A phenylalanine on a surface loop marks this site on a DUF2846 domain-containing protein from a Rhodospirillaceae bacterium. The starting design, a 77-residue minibinder, gathers nonpolar side chains around its ring.

Target: MKPRLSVLGIFLFGLALSACAGRPPYGDAKLWLEEIDPGKGRIFVYRNRNPLTMFFPFTFVFDGKEVADFHSGTGFYRDVKTGKHTITFNRGKQKMDISVPEQGQMFIRYNMVSDASDPTNMAVSVIPPKEGDREMERTILIEGTLPPDRGVRIYF

Starting binder: LNPAQLEVLYADERIDESVYLFRKPDGNYLVGYLDLGAEDPSPKVIEVDPDDFNLSDFEEYDFSDEALDAIDRIVTQ

Folding the sequences together gives this model.
């Protein structure tokens, strides 16, 4: 009976989630994140709300690959191999090397450059974990970064 | 569009939704709307000519009464 109820429940549960069409606040979602696998670390990527940048999505480019577009007031995370990685930004003109700690967390903030004549120029910074956690409290995690139990939410 | 030339006149920044009103150098306004909880969180931008202002232009968006009142008050001054 559970598999048959699961199919119906998944459909009904999925419809409810689609009808609500929500992404969780970081403060809620962080409580349900899965443990980080051995050999990996977790990078949080975010941007604070800024009226002047609301017009533009930013693109996260990681090890030469476009991973996600994200809007003002949003964030996401990825579990990646421990060690050296490269973030590319400003249409490939700038690079930042990072060292991802074993089963640790890093916070990467995208901001508008404070004195930019080009509003699409980004300042990208590694933020200390306590500050990053505090700042992300005002962000929404986007769908590409939903908790690993996403399948459970569609499972009734 | 150069965001450095915009003056922010109103902001309502909720956890999953933000509404902004900007003044442009030419005297028109922009209304910016983010629904970060929506399936399409892309920003929505409405240009407003104060001499041809109509609240019906905002009917397709889920603005709060407070935001609509603020926009109306500021634009029609």
């Amino acid at each position: 009976m559970k598999p048959r109820l699961s199919v119906l429940g998944i459909f009904l549960f999925g419809l409810a989630l689609s009808a609500c069409a929500g992404r969780p606040p970081y403060g809620d979602a962080k409580l349900w994140l899965e443990e980080i696998d051995p050999g990996k670390g977790r990078i949080f990527v975010y941007r604070n709300r800024n009226p002047l940048t609301m017009f533009f999505p930013f693109t996260f480019v990681f090890d030469g690959k476009e991973v996600a577009d994200f809007h003002s007031g949003t964030g996401f995370y990825r579990d990646v191999k421990t060690g050296k990685h490269t973030i590319t930004f400003n249409r490939g003109k700038q690079k930042m090397d990072i060292s991802v700690p074993e089963q640790g967390q890093m916070f990467i903030r995208y901001n508008m450059v404070s004195d930019a004549s080009d509003p699409t120029n980004m300042a990208v910074s590694v933020i200390p974990p306590k500050e990053g956690d505090r700042e992300m409290e005002r962000t929404i995690l986007i769908e590409g970064t939903l908790p690993p139990d996403r399948g459970v939410r569609i499972y009734f | 569009l150069n965001p450095a030339q915009l003056e922010v006149l109103y902001a309502d920044e909720r956890i999953d939704e933000s509404v902004y009103l900007f003044r442009k150098p030419d005297g028109n306004y922009l209304v910016g709307y983010l629904d970060l909880g929506a399936e399409d969180p892309s920003p929505k931008v409405i240009e407003v000519d104060p001499d041809d202002f109509n609240l019906s232009d905002f009917e397709e968006y889920d603005f709060s009464d407070e935001a609509l009142d603020a926009i109306d008050r500021i634009v029609t001054q």

That phenylalanine is target F55, with P51 and M54 nearby. The binder also makes hydrogen bonds to target R49 and R23. Each candidate applies swaps to the parent sequence, meaning the best design so far. Every structure and verdict here is a computer model's view of the interface, not a laboratory finding.

## Candidate 1

What do the binder loop swaps D16M and S42T do?

Prediction: Computed binding holds about level. M16 rests against target I140, which the aspartate only grazed, and T42 meets target Y155, whereas the serine skimmed H71. Elsewhere, binder I15, P41 and P43 lose contact with target R138, H71 and F55, respectively, so gains and losses may cancel. Neither swap is kept.

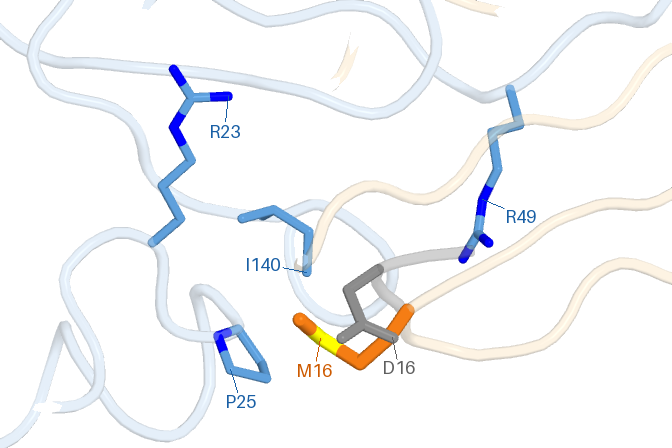
D16M beside target R23, P25, R49 and I140, with the old side chain gray, the new one orange and target residues blue. These views use one predicted model apiece and draw its polar contacts as dashes; the description keeps to bonds found in a majority of the models.

## Candidate 2

How does the binder fare with rings on its first and third strands, through E13F and L34F?

Prediction: Computed binding goes down sharply, and no reliable pose emerges. In the parent sequence, which stays, E13 lies against target R49 and L34 against target S72. Bulky rings may suit these polar neighbors poorly, though either swap could be responsible.

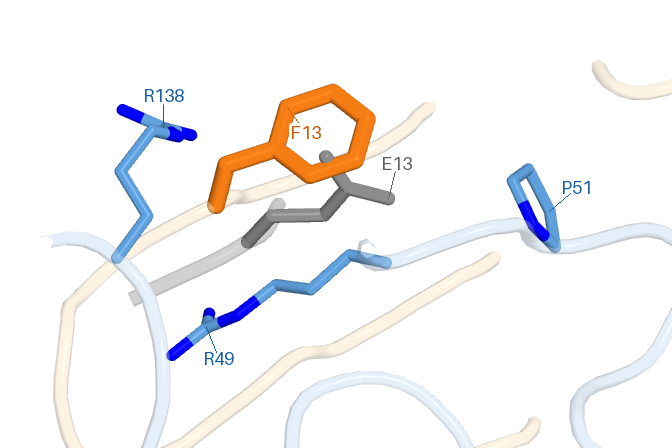
E13F with target R49, P51 and R138.

## Candidate 3

What follows from combining L6I, R14V, G37A and A38P?

Prediction: Computed binding goes far down, leaving the binder's placement uncertain. Before the swaps, binder L6 touches target F55, R14 has a backbone hydrogen bond to target R49, and G37 brushes target R23. Binder A38 has a backbone hydrogen bond to R23, which proline, rigid and lacking an amide hydrogen, might disturb. No swap is isolated here, and all are dropped.

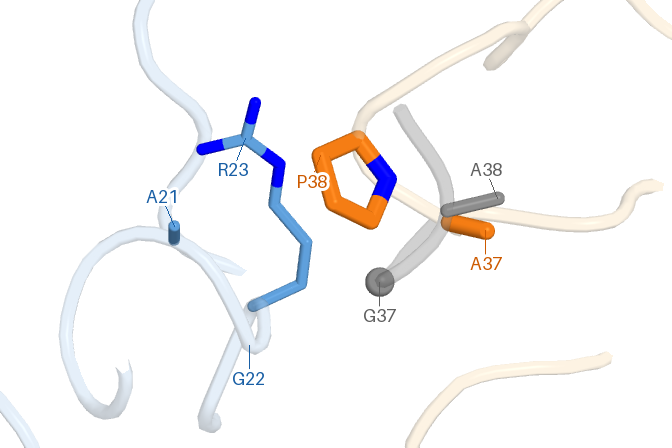
A38P and G37A with target A21, G22 and R23.

## Candidate 4

What if F22W enlarges a ring on the second strand while A38V adds a branch in a loop?

Prediction: Computed binding goes down steeply, with no dependable complex to inspect. Binder F22 normally nestles among target P51, M54 and F55, where tryptophan may be too large. Valine could also upset the backbone bond from position 38 to target R23. The parent sequence stands.

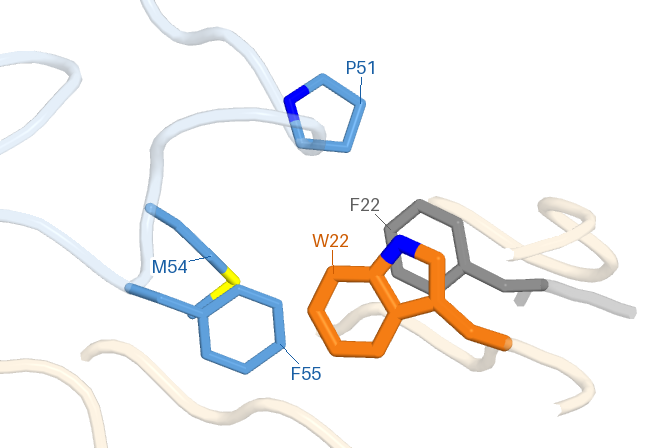
F22W among target P51, M54 and F55.

## Candidate 5

And if F22W is paired with P41N instead?

Prediction: Again computed binding goes far down, and the pose is unresolved. Tryptophan is common to both losses, which strengthens the suspicion against it. Still, replacing binder P41, a loop residue resting on target H71, may carry its own cost. Both swaps are discarded.

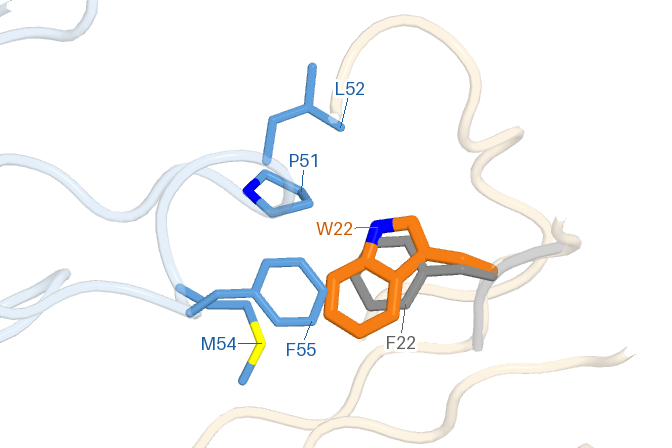
F22W with target P51, L52, M54 and F55, the variant laid onto the parent's pose.

## Candidate 6

What comes of E13A together with L36I?

Prediction: Computed binding goes down heavily, and the model cannot settle on an arrangement. Alanine removes most of the side chain that meets target R49. Binder L36 fits against target G73, T74 and I140 and has a backbone hydrogen bond to R23; isoleucine branches closer to the backbone and might distort that loop. Neither swap carries forward.

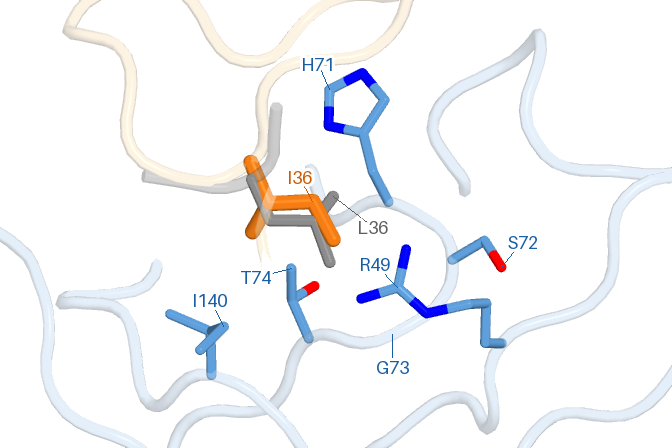
L36I with target R49, H71, S72, G73, T74 and I140.

## Candidate 7

Does the same exchange matter at the binder's tip, as L1I?

Prediction: Computed binding is essentially unchanged. Both side chains lean on target F55, suggesting that the chain end accommodates either shape. The parent sequence keeps its leucine.

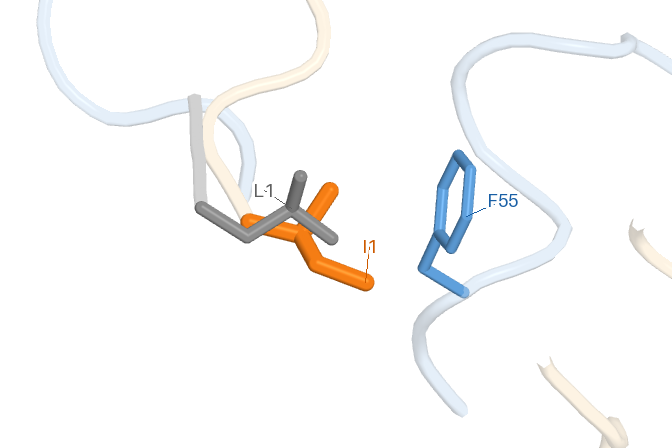
L1I beside target F55, the old binder laid onto the new pose.

## Candidate 8

Where do Y20R, F22Y, L30I and E39D take the design?

Prediction: Computed binding goes a long way down, without a trustworthy pose. Binder Y20 and F22 cover target P51 and M54 in the parent, while L30 and E39 only skim target F55 and R23, respectively. A charged arginine over that nonpolar patch is a plausible cause, but the group cannot tell us about each member. The parent sequence remains.

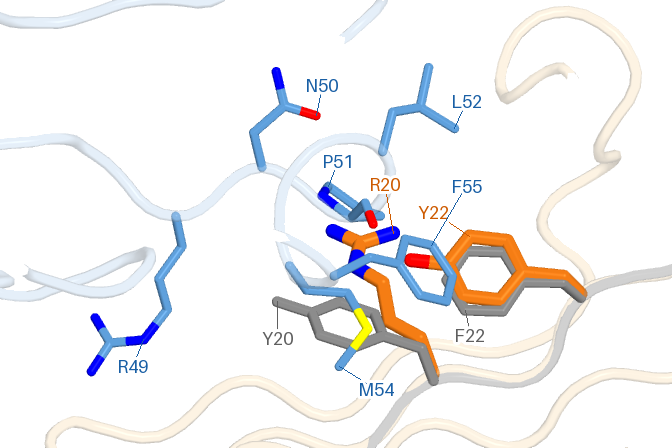
Y20R and F22Y with target R49, P51, M54 and F55, the variant laid onto the parent's pose.

## Candidate 9

How does the interface respond to I15E, F22V, L30F and G32M?

Prediction: Computed binding goes down markedly, and no credible complex results. Binder I15 ordinarily tucks against target P25, R138 and T139, where a carboxylate may be costly to bury. F22V removes a ring from the nonpolar patch, while L30F and G32M add bulk near target F55 and M54. Any of these could contribute, and none is retained.

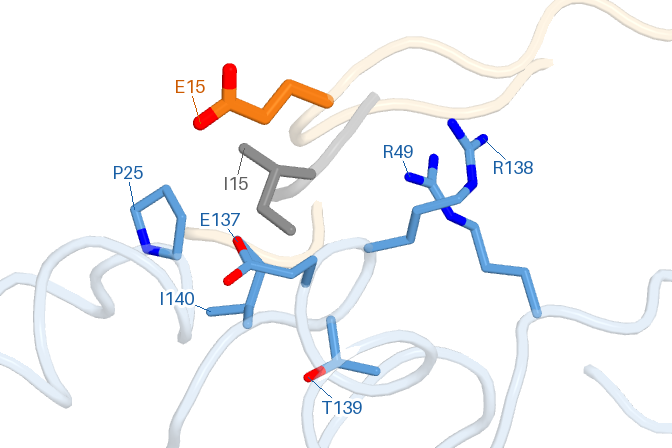
I15E with target P25, R49, E137, R138, T139 and I140.

## Candidate 10

What happens when V8T and L34T put threonines on the first and third strands?

Prediction: Computed binding goes far down, with the binder's position left in doubt. Binder V8 had touched target P51, and L34 target S72. Threonine generally suits strands, so added polarity or shorter reach seems the likelier explanation. The parent sequence is unchanged.

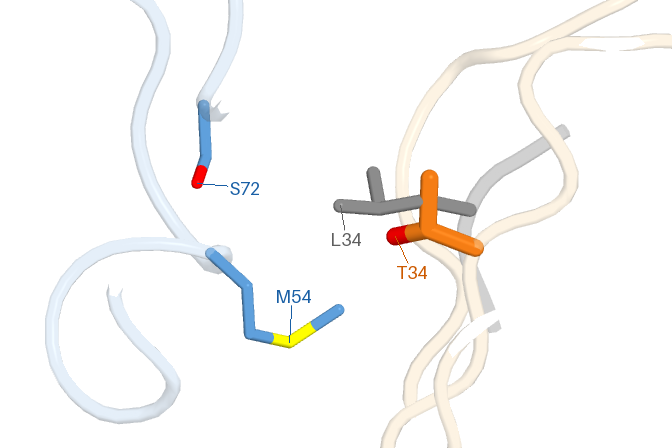
L34T with target M54 and S72, the variant laid onto the parent's pose.

## Candidate 11

What is the effect of adding negative charge through S18D and S42E?

Prediction: Computed binding goes up. On the binder's second strand, the hydrogen bond from S18 to target R49 gives way to a salt bridge and close packing from D18. This probably explains the gain, since E42 makes no lasting target contact, although the swaps are not tested separately. Binder L36 meanwhile loses its backbone bond to target R23 and its contact with T74. Both swaps enter the parent sequence.

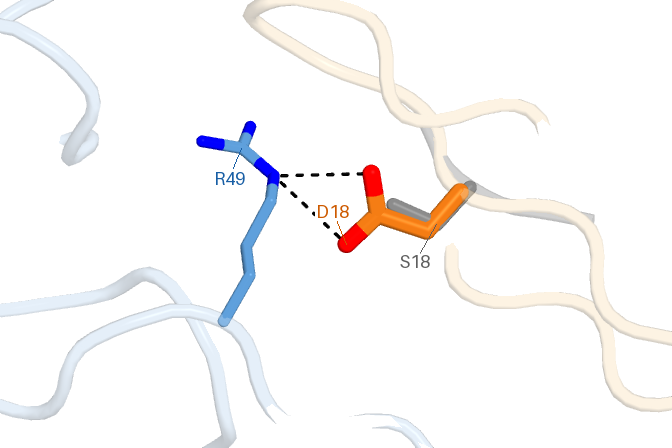
S18D beside target R49.

## Candidate 12

Does lengthening that acid with D18E make a difference?

Prediction: Computed binding goes down. E18 keeps the salt bridge to target R49 and adds a hydrogen bond to target S72, and binder F22 gains contact with target M54, so the contacts do not explain the loss. Perhaps the longer side chain is harder to hold in place. D18 stays.

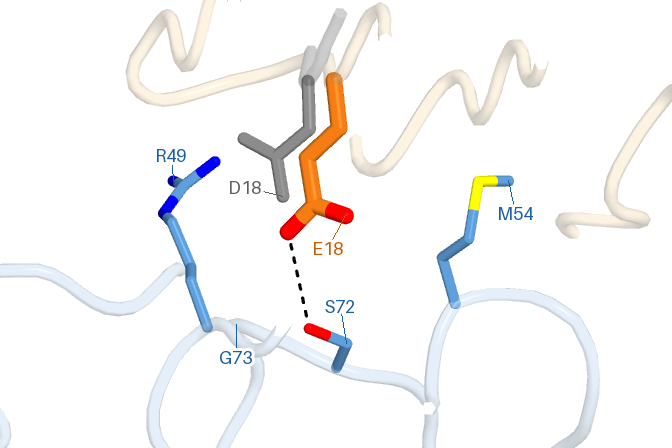
D18E with target R49, M54, S72 and G73.

## Candidate 13

What does F22Y do on its own?

Prediction: Up goes computed binding. The ring still lies against target P51 and F55, and its new hydroxyl forms a hydrogen bond to the backbone of P51, the likely source of the gain. Y22 joins the parent sequence. The same swap appears in candidate 8, showing how a losing group can conceal a useful change.

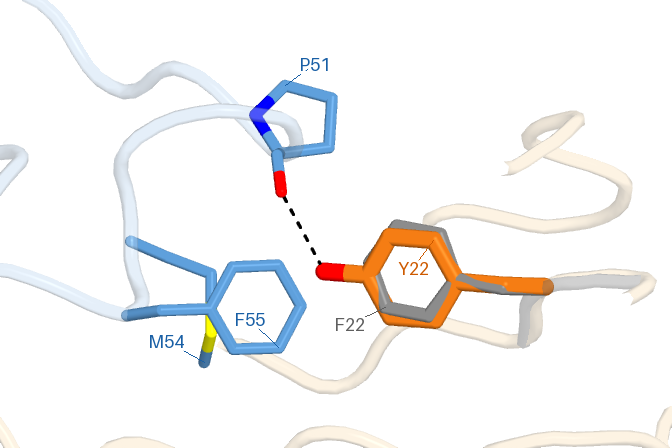
F22Y with target P51, M54 and F55, the old binder laid onto the new pose.

## Candidate 14

How do L1V, R14Q, E42R and V45Y work out together?

Prediction: Computed binding goes down. V1 keeps the contact with target F55, and Q14 the backbone bond to target R49. On the fourth strand, Y45 still touches F55 and adds a hydrogen bond to its backbone, while binder A38 gains a backbone bond to target R23.

Unlike the unengaged glutamate, R42 forms a salt bridge with target D149, but it also approaches the like-charged target R153. Binder D40 does the reverse, pairing with R153 close to D149. Repulsion may offset the new bonds, though the cause is unclear. The set is dropped.

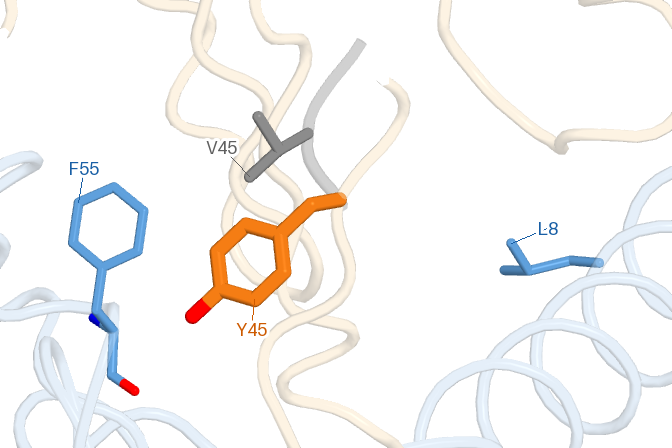
V45Y with target L8 and F55.

## Candidate 15

What results from changing the binder's loops with P3V, L6Y, G37M and P41L?

Prediction: Computed binding goes up, and the pose shifts. Where glycine and proline made only glancing contact, M37 and L41 now press against target R23, and L41 has a backbone hydrogen bond to target H71. Arginine's long carbon stem can suit such nonpolar partners. Binder N2, I15 and L34 also gain contact with target P119, I140 and M54, respectively.

In exchange, V3 keeps target L52 and F55 but gives up F56 and P119, and Y6 loses leucine's hold on F55. Binder A4 leaves target A116, and E13 loses a backbone bond to target R138. The packing around R23 may outweigh these losses, but credit belongs to the whole set, which passes into the parent sequence.

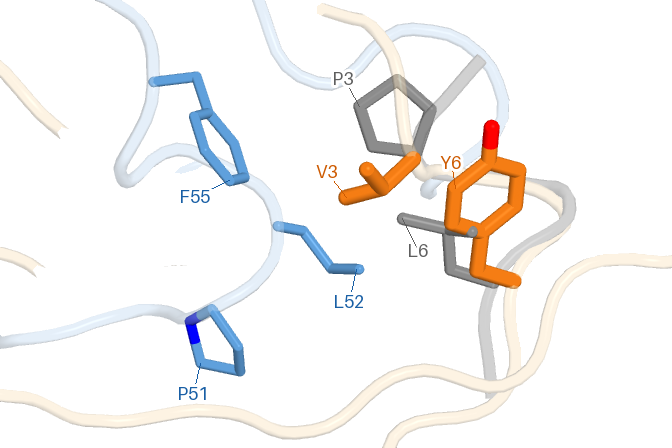
P3V and L6Y with target P51, L52 and F55, the old binder laid onto the new pose.

## Candidate 16

What if R14E reverses a charge on the first strand?

Prediction: Computed binding stays about where it is. Position 14 holds target R49 through a backbone hydrogen bond with either residue, which may be why its charge matters little. Binder E13 regains its backbone bond to target R138 without evident benefit. R14 is retained.

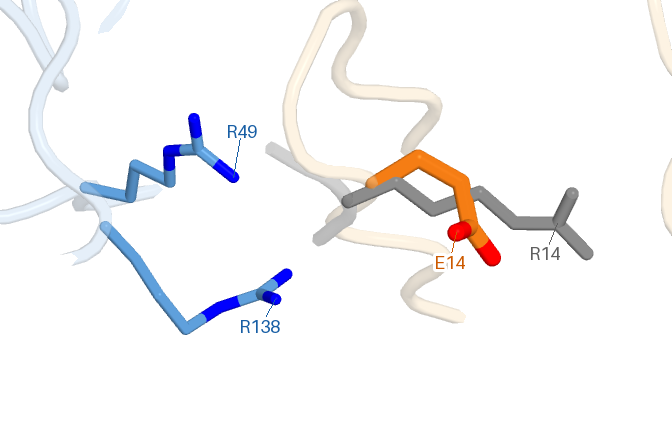
R14E with target R49 and R138.

## Candidate 17

How do the conservative first-strand swaps L9V and Y10F fare?

Prediction: Computed binding goes up. Neither position has a persistent target contact before or after, so the contacts offer no explanation. Valine's preference for strands might steady the binder's fold, but that is conjecture. Both swaps are kept.

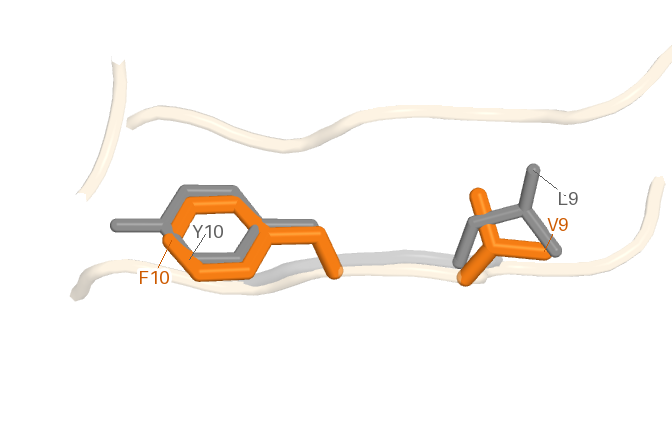
L9V and Y10F, with no target residue close enough to be drawn.

## What the predictions favor

Candidate 17 is the best design overall, with computed binding far above that of the start. It carries P3V, L6Y, L9V, Y10F, S18D, F22Y, G37M, P41L and S42E.

Final binder: LNVAQYEVVFADERIDEDVYLYRKPDGNYLVGYLDLMAEDLEPKVIEVDPDDFNLSDFEEYDFSDEALDAIDRIVTQ

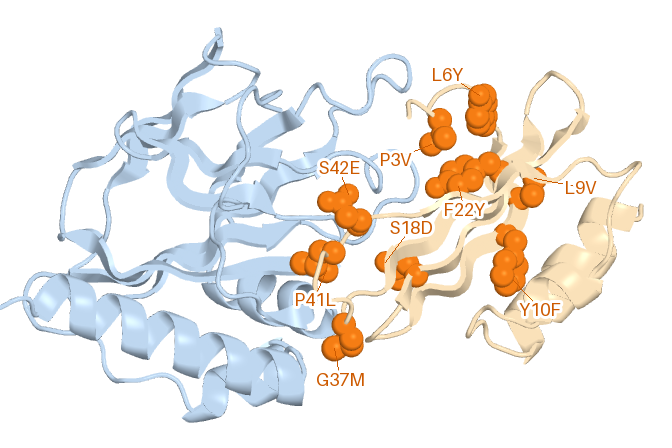
The final complex, with the target pale blue, the binder pale orange and side chains that differ from the start as orange spheres.

The predictions favor a largely nonpolar cover over target P51, M54 and F55, supplied by binder L1, V3, V8, L34, P43 and V45 and the rings of Y20 and Y22. At position 22, tyrosine is preferred to phenylalanine, apparently because it also bonds to the target's backbone.

At target R49, they favor an acid at binder position 18, aspartate over glutamate, alongside backbone bonds from positions 14 and 15. Binder E13 lies against R49 and pairs with target R138, while I15 provides nonpolar contact with target P25 and I140. Around target R23, H71 and I140, the favored binder loop combines backbone hydrogen bonds with the nonpolar L36, M37 and L41.

The predictions argue for caution with tryptophan or valine at binder position 22, charge at 15 or 20, threonine at 8 or 34, and replacing E13 or A38, though each warning comes from grouped swaps. They also give no reason to collect polar bonds for their own sake, especially when a new salt bridge brings like charges together.